# Nanobody mutants against a DUF1922 domain-containing protein

The target was a DUF1922 domain-containing protein from Methanomicrobiales.

Target sequence: MSTYRVIRCPGCHQFTYTDYYGKWKLCPVCGEVISVRNVPVYLEVDDFSEAEVLIKEVERYLSHTGRLDLTREEVDLIREKYVEWLNGPAA

Starting nanobody, numbered sequentially rather than by an antibody scheme: QLQLVESGGGLVQAGGSMRLSCAASGSIENIAMGWHRQAPGKQRELVAALGRYSTVYDDSVKGRFTISRDNTKNTVYLQMNSLKVEDTAVYYCARIVDYNGEPIYYWGQGTQVTVSS

A model of the two together, with the target as the first chain:
Amino acid sequence: MSTYRVIRCPGCHQFTYTDYYGKWKLCPVCGEVISVRNVPVYLEVDDFSEAEVLIKEVERYLSHTGRLDLTREEVDLIREKYVEWLNGPAA
Amino acid sequence: QLQLVESGGGLVQAGGSMRLSCAASGSIENIAMGWHRQAPGKQRELVAALGRYSTVYDDSVKGRFTISRDNTKNTVYLQMNSLKVEDTAVYYCARIVDYNGEPIYYWGQGTQVTVSS
């Protein structure tokens, strides 16, 4: 079982991801040390490639709209859609 | 190449305090730095890490150890309080760099800390 957590660096605010069991991560963008327990988890995914796709989509959305972060409602929606994709039929 | 020299280790009684120093040959501002330790027969393990603003501690030392930095002296410190016999180890200072999502470490020579009961 392999699960990844999508998080946001407290130093540079870039999205990144880490293994579910990881307690800390060095931010690959700015080099800040992230205590995983002390930051919000946006989504848990089964595969690192899903984390990478989600991060690109979220960053694209925030850049296009000029917004700094997702709302709680948007995060909840992303989590719901991910669960639906896991349980739904292939398109 | 940043060079790291640890100092401040030695023999201390359980319950005592000790401060380790790690002098760097150049600027450590905005560089991730850490202290690791290796007890006899065990793997080297993270004790504490310091980024630009944030810190991480191993659960076994949280509340007892404090990592800090003086950028004007290019020095990283580890203040160790309430020392226990199980804290006995060689302590290594490291620069921590991300390489393709994995940390890599540039180590100093190490300093021995021995805690006697």
């Amino acid at each position: 079982m392999s699960t990844y957590r999508v998080i946001r660096c407290p130093g540079c605010h870039q999205f990144t991801y880490t293994d579910y069991y990881g307690k800390w991560k060095l931010c690959p963008v700015c080099g800040e040390v992230i205590s995983v327990r002390n930051v919000p988890v946006y989504l848990e995914v089964d595969d690192f490639s899903e984390a990478e796709v989600l991060i690109k989509e979220v960053e694209r959305y925030l850049s296009h709209t000029g917004r700094l972060d997702l709302t709680r409602e948007e995060v909840d929606l992303i989590r719901e859609k991910y669960v639906e994709w896991l349980n739904g039929p292939a398109a | 190449q940043l060079q790291l020299v640890e100092s401040g280790g030695g023999l201390v009684q359980a319950g005592g305090s000790m401060r380790l120093s790690c002098a760097a040959s150049g600027s450590i501002e905005n560089i991730a730095m850490g202290w690791h330790r290796q007890a006899p027969g065990k793997q080297r393990e993270l004790v504490a890490a310091l980024g630009r603003y944030s810190t991480v501690y191993d659960d076994s030392v949280k509340g007892r150890f404090t990592i800090s930095r003086d950028n004007t002296k290019n020095t990283v410190y580890l203040q160790m309080n309430s020392l226990k016999v199980e804290d006995t180890a060689v302590y290594y200072c490291a620069r921590i760099v991300d390489y393709n999502g994995e940390p890599i470490y540039y180590w100093g020579q190490g300093t021995q800390v021995t805690v006697s009961s």

All structures and binding changes here were predicted by a computational model, and none was measured.

1. D98Y replaced an aspartate in the binder's CDR3 that rested against target L26 and P28. Compared with the starting design, the first parent, predicted binding was far weaker. The mutant could not be placed confidently on the target, perhaps because the tyrosine ring needed more room than this site offered.

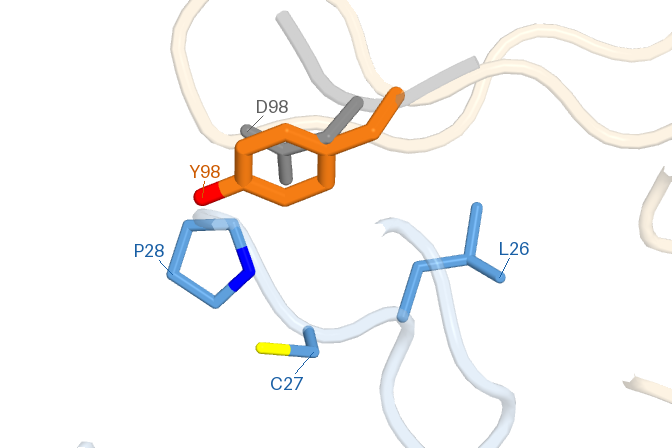
D98Y near target L26, C27 and P28, with the old side chain gray, the new one orange and target residues blue. In every panel, a dashed line is a polar contact in that particular model; only those that persist from model to model count as bonds in the text.

2. I104V shortened a CDR3 side chain that had no consistent contact with the target. The mutation neither helped nor hurt modelled binding, and the parent was retained. Valine also made no lasting contact, which probably explains the tolerance. Elsewhere, the backbone of binder G101 gained a hydrogen bond to target K25, without evident benefit.

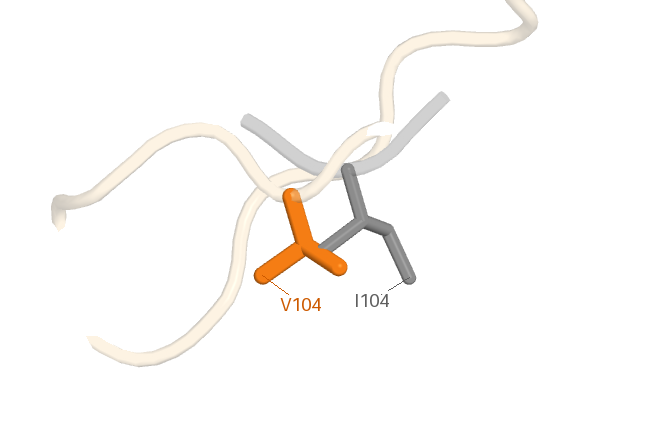
I104V, with no target residue near enough to be drawn.

3. G101S added a small polar side chain to a CDR3 glycine that grazed target K25. Computed binding afterward was about the same, so the glycine stayed. Serine only brushed target K25 and P28, suggesting that it fitted but found no useful partner.

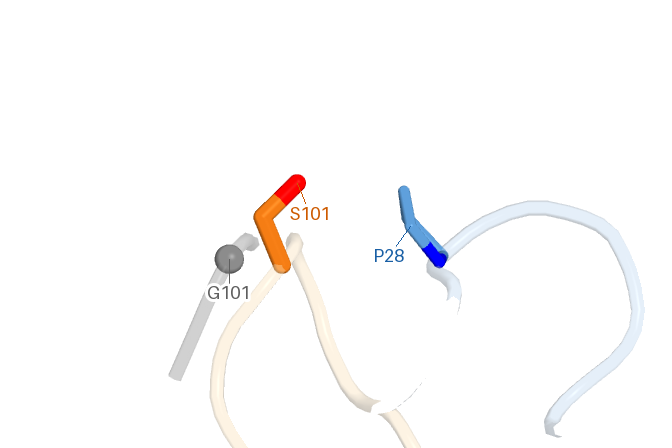
G101S beside target P28.

4. G51F put an aromatic ring on a CDR2 glycine in slight contact with target E32 and V33. Relative to the parent, the mutant was predicted to bind far more weakly. No reliable complex emerged. Glycine lets a backbone approach its neighbours closely, and phenylalanine may have obstructed that approach.

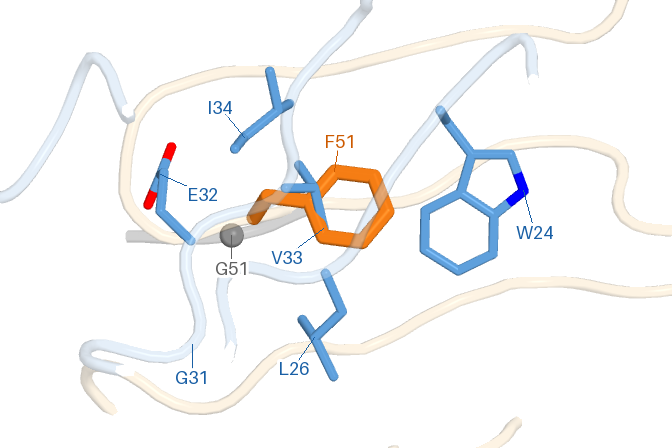
G51F overlaid on the parent's pose, with target W24, L26 and G31 through I34.

5. Y105V exchanged a CDR3 tyrosine that lightly touched target W24 for a smaller, branched residue. This hurt predicted binding badly and left the binding position uncertain. So light a contact does not explain the loss, although the tyrosine might have supported the shape of CDR3.

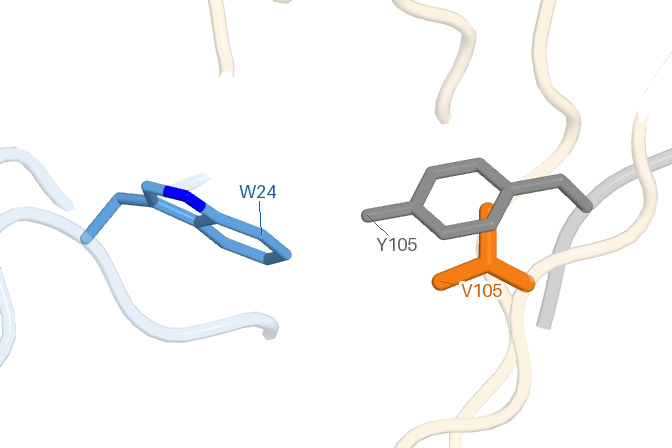
Y105V beside target W24.

6. G51E introduced an acid at the CDR2 glycine bordering target E32 and V33. Modelled binding after the change was far weaker, with no dependable placement. Repulsion from target E32 could have contributed, but the similar result with uncharged phenylalanine pointed toward crowding or a need for glycine's backbone flexibility.

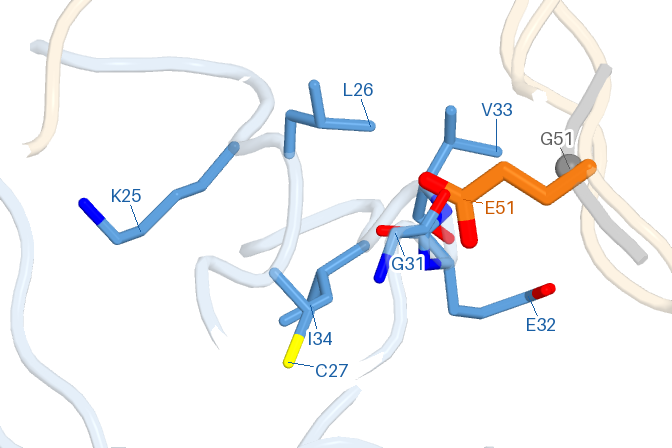
G51E overlaid on the parent's pose, with target K25 through C27 and G31 through I34.

7. Y53T changed a CDR2 tyrosine whose backbone hydrogen-bonded to target E32. Against the parent, predicted binding was stronger, and this mutant became the new parent. Threonine kept the backbone bond and added a side-chain bond to the same glutamate, probably because its hydroxyl sits much nearer the backbone than tyrosine's. Binder R52 also gained a salt bridge to target E32 and a backbone-to-backbone hydrogen bond with target G31, while binder A32 in CDR1 settled against target L26.

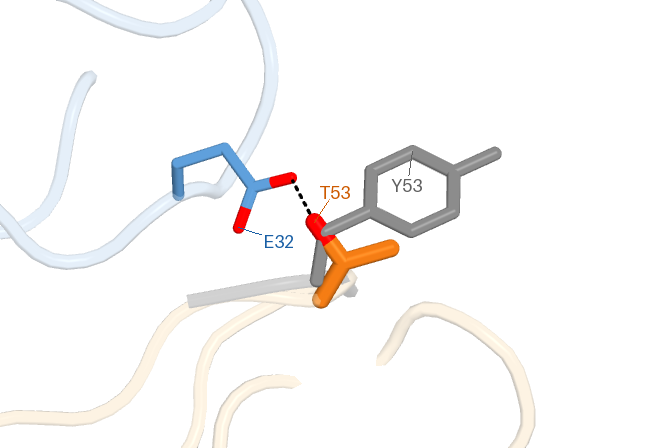
Y53T beside target E32, with the earlier binder overlaid on the mutant's pose.

8. G51F was tried in the new parent, where the glycine skimmed target G31, E32 and V33. The mutation severely hurt computed binding, and no convincing bound arrangement was found. Having threonine at binder position 53 apparently made the ring no easier to accommodate.

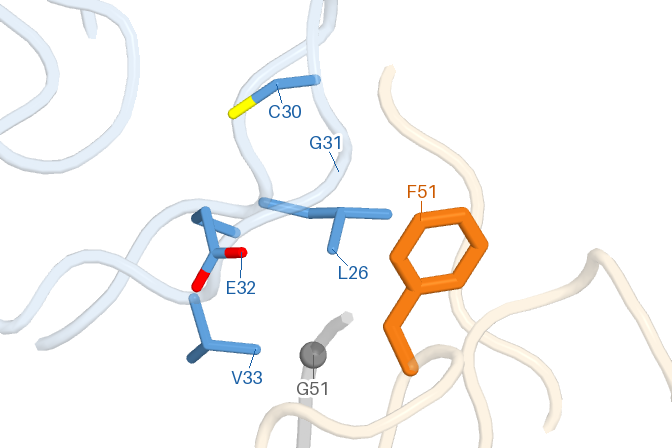
G51F near target L26 and C30 through V33.

9. T53S/I96R altered both the CDR2 threonine bonded to target E32 and a CDR3 isoleucine lying against target W24. Binding after the pair was predicted to be far weaker, and the complex could not be modelled with confidence. Serine preserves a hydroxyl, so putting a long, charged arginine into a hydrophobic contact seemed the likelier cause, though neither mutation was tested alone.

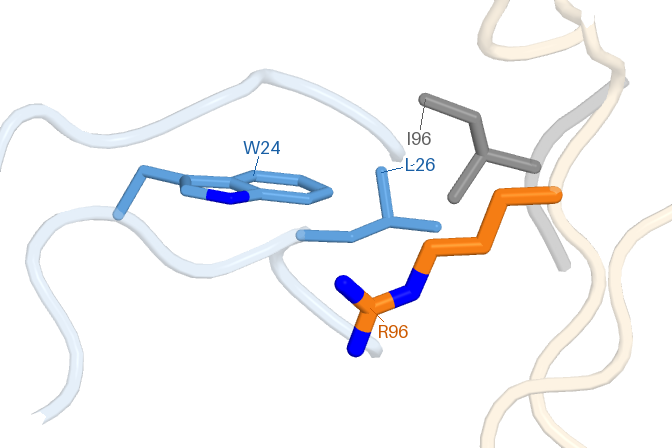
I96R overlaid on the parent's pose, with target W24 and L26.

10. S54W replaced a CDR2 serine that sat against target E32, hydrogen-bonded to it through both backbone and side chain, and also bonded to the backbone of target V33. Next to the parent, expected binding was far weaker. The mutant had no trustworthy pose. Tryptophan removed the hydroxyl and added considerable bulk, either of which could have disrupted this compact network.

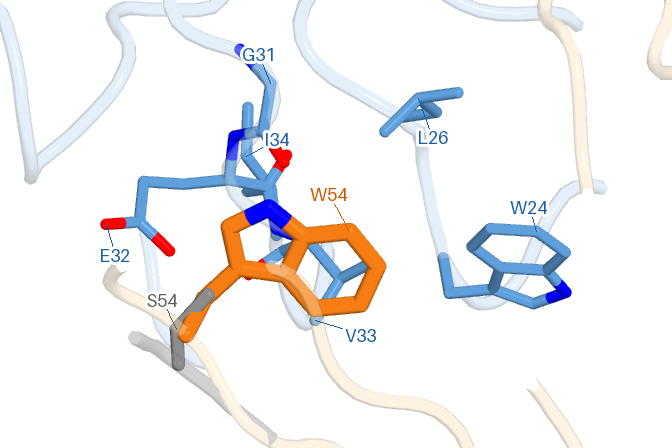
S54W overlaid on the parent's pose, with target W24, L26 and G31 through I34.

11. G51N placed a modest, neutral amide at the glycine adjoining target G31, E32 and V33. It hurt modelled binding greatly, and the binder's placement was unresolved. Aromatic, acidic and neutral polar replacements had now fared alike, suggesting that what mattered was glycine's lack of a side chain.

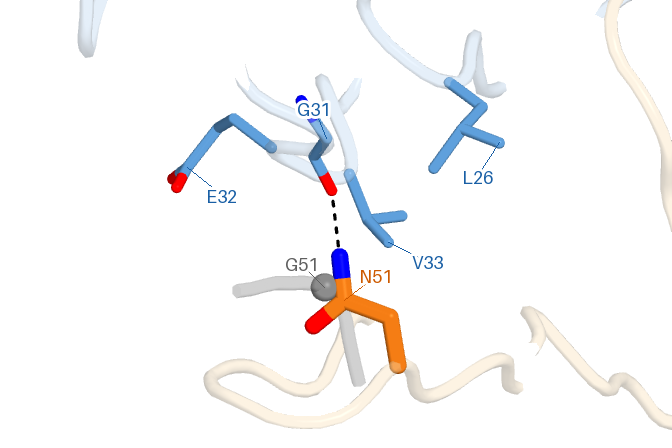
G51N near target L26, G31, E32 and V33.

12. P103N replaced a CDR3 proline that leaned on target W24. Predicted binding afterward was stronger, and the mutation was carried forward. Asparagine lay against target W24 and K25 and hydrogen-bonded to the backbone of target W24 and L26. An amide can both donate and accept hydrogen bonds, which likely suited this strand. Elsewhere, binder A49 gained packing with target W24, and binder I96 with target L26. Binder D98 traded its contact with target L26 for a salt bridge to target K25.

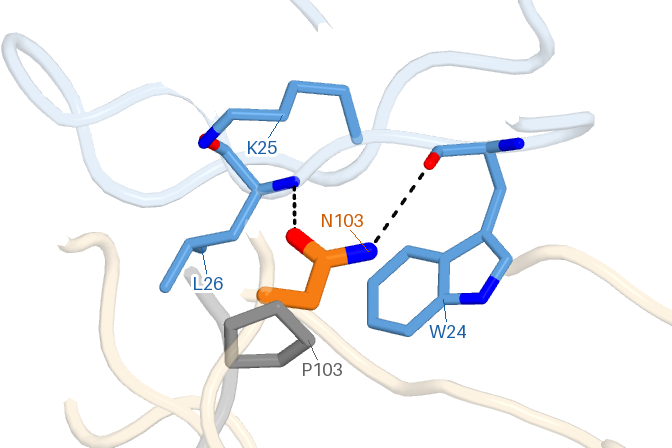
P103N beside target W24, K25 and L26.

13. V56L/V97I enlarged two valines, the first in CDR2 against target W24, V33 and S35, the second in CDR3 just reaching target L26. Compared with the parent, computed binding was stronger, making this the new parent. Both residues kept their partners, and binder Y105 gained a hydrogen bond to target W24. Leucine may have filled its largely hydrophobic site better, but the two contributions could not be separated.

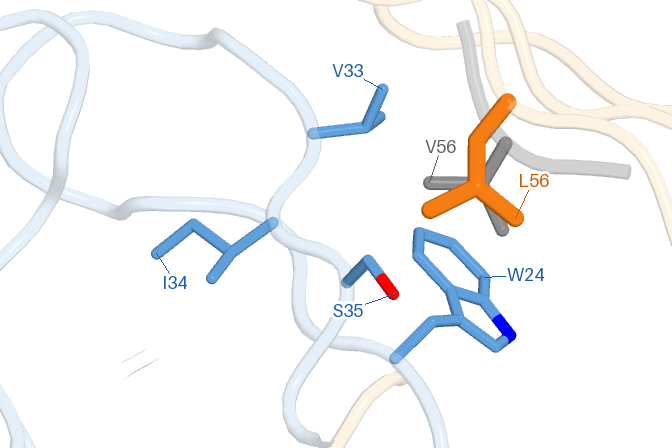
V56L near target W24, V33, I34 and S35.

14. T53K/I96F/I97F changed the threonine bonded to target E32, the isoleucine pressed against target W24 and L26, and the neighbouring isoleucine that grazed target L26. Together they hurt predicted binding severely. Lysine scarcely contacted target E32 despite its opposite charge, and that glutamate also lost its bond to the backbone of binder R52 and its packing with binder S54. Binder F96 retained only target W24, while binder F97 remained peripheral. Both loops seemed to fit less well, with no single mutation identifiable as the cause.

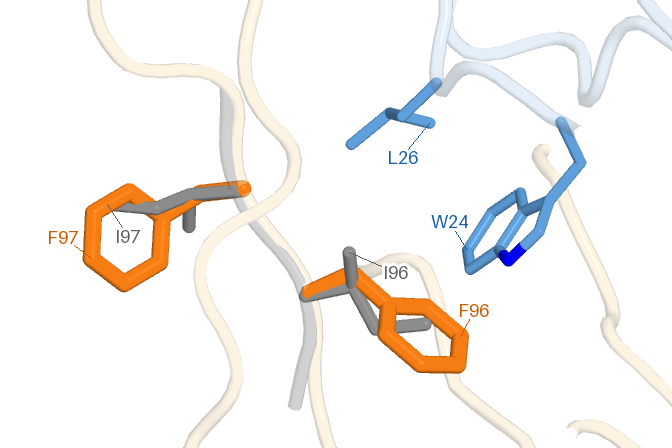
I96F/I97F near target W24 and L26.

15. E102Q removed the charge from a CDR3 glutamate that hydrogen-bonded to target Y4. Modelled binding was essentially unchanged, and the parent was kept. Glutamine lost that bond and made only glancing contact with target Y4, D19 and K25, so the bond probably offered little net benefit.

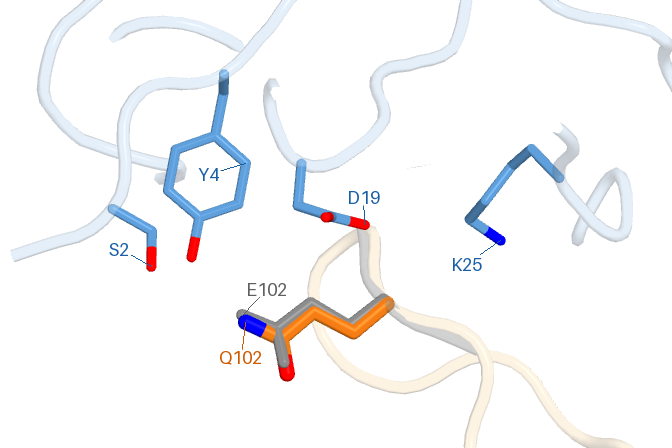
E102Q near target S2, Y4, D19 and K25.

16. R52K replaced a CDR2 arginine whose side chain bonded to the backbone of target C30 and formed a salt bridge and packing contact with target E32. Its own backbone bonded to target G31 and E32. Mutant and parent were predicted to bind about equally, so arginine stayed. Lysine preserved only the two bonds made by the binder's backbone, suggesting that these mattered more than the arginine's side-chain contacts.

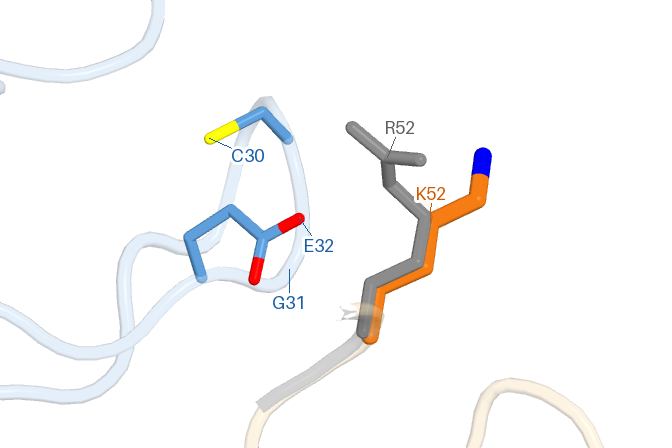
R52K beside target C30, G31 and E32.

17. L50D/G51A/Y105N altered a CDR2 leucine that brushed target V33, the glycine beside target G31 through V33, and the CDR3 tyrosine now packed against and hydrogen-bonded to target W24. The combination greatly hurt computed binding and yielded no credible complex. Earlier losses at binder positions 51 and 105 made both plausible causes, as was the new charge at 50. This mutant could not show whether alanine alone would fit.

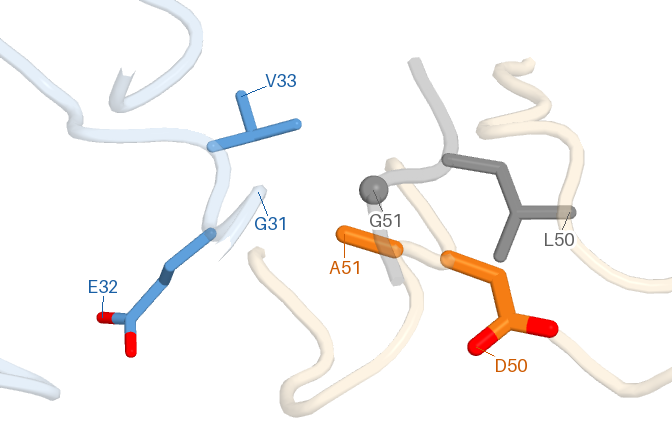
L50D/G51A near target G31, E32 and V33.

18. R52N/I97T/E102Q changed the arginine engaging target C30, G31 and E32, the isoleucine at the edge of target L26, and the glutamate bonded to target Y4. Predicted binding after these mutations was stronger, and all three were carried forward. Asparagine gave up the salt bridge and packing with target E32, kept the hydrogen bonds to all three target residues, and nestled against target G31. Binder T97 and Q102 touched the target only lightly. Because E102Q alone had been neutral, the gain probably involved R52N or I97T, with the contacts hinting at a closer fit for asparagine.

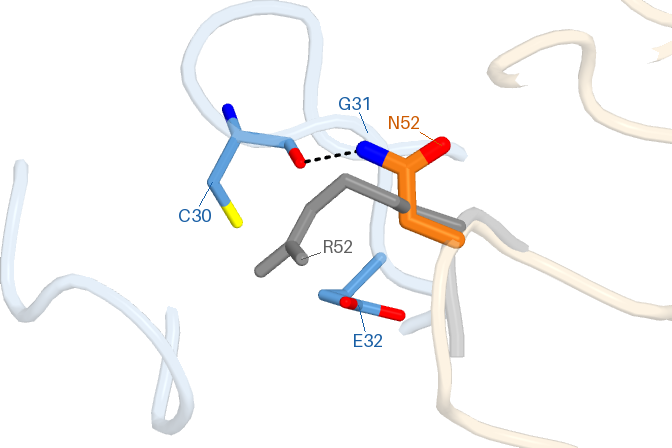
R52N beside target C30, G31 and E32.

19. N103S shortened the CDR3 asparagine that rested on target W24 and K25 and bonded to the backbone of target W24 and L26. Against the parent, modelled binding was far weaker, so asparagine was retained. Serine kept only a faint contact with target W24. Its hydroxyl probably could not span the backbone groups that the amide had bridged.

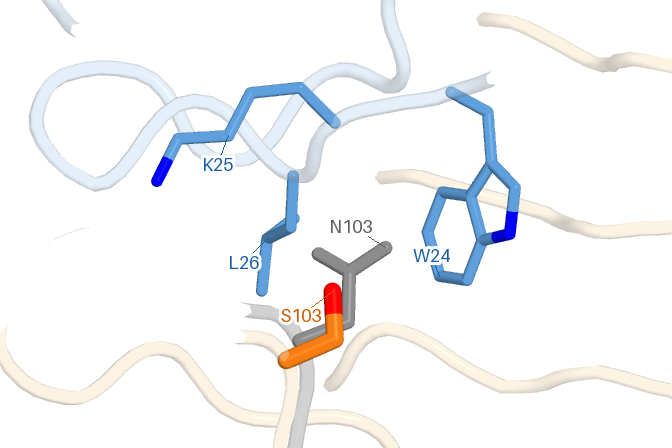
N103S beside target W24, K25 and L26.

The best design overall was mutant 18: QLQLVESGGGLVQAGGSMRLSCAASGSIENIAMGWHRQAPGKQRELVAALGNTSTLYDDSVKGRFTISRDNTKNTVYLQMNSLKVEDTAVYYCARITDYNGQNIYYWGQGTQVTVSS

It differed from the start by R52N/Y53T/V56L/V97T/E102Q/P103N. Its interface was modelled with confidence, and its predicted binding was far stronger than that of the starting nanobody.

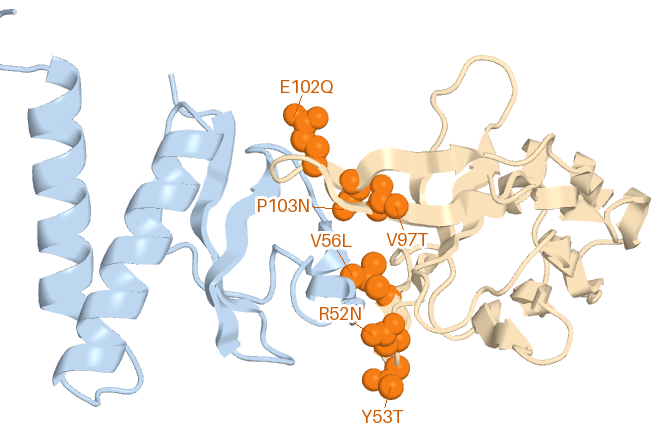
The whole final complex, with the target pale blue, the binder pale orange and side chains that differ from the start as orange spheres.

Taken together, the predictions favored a binder that held two neighbouring parts of the target. Along target C30 through V33, they favored compact CDR2 residues that formed hydrogen bonds: binder N52, T53 and S54 all converged on target E32, with glycine beside them at 51. A salt bridge from binder position 52 appeared dispensable.

Around target W24 through P28, the predictions favored hydrophobic packing combined with well-placed polar groups. Binder L46, A49, L56, I96 and Y105 surrounded target W24, while binder A32 and I96 met target L26. An asparagine at binder position 103 bonded to the target's backbone, and an aspartate at 98 paired with target K25. Binder positions 101, 102 and 104 tolerated the conservative changes tried.

The changes to avoid, by these predictions, were replacing binder G51, putting large aromatics at 54 or 98, and shrinking N103 or Y105. Lysine at 53 and arginine or phenylalanine at 96 were also suspect, although they appeared only alongside other mutations. Overall, the predictions favored side chains whose length and hydrogen-bonding groups matched the local surface, and neither added bulk nor an opposite charge ensured a gain.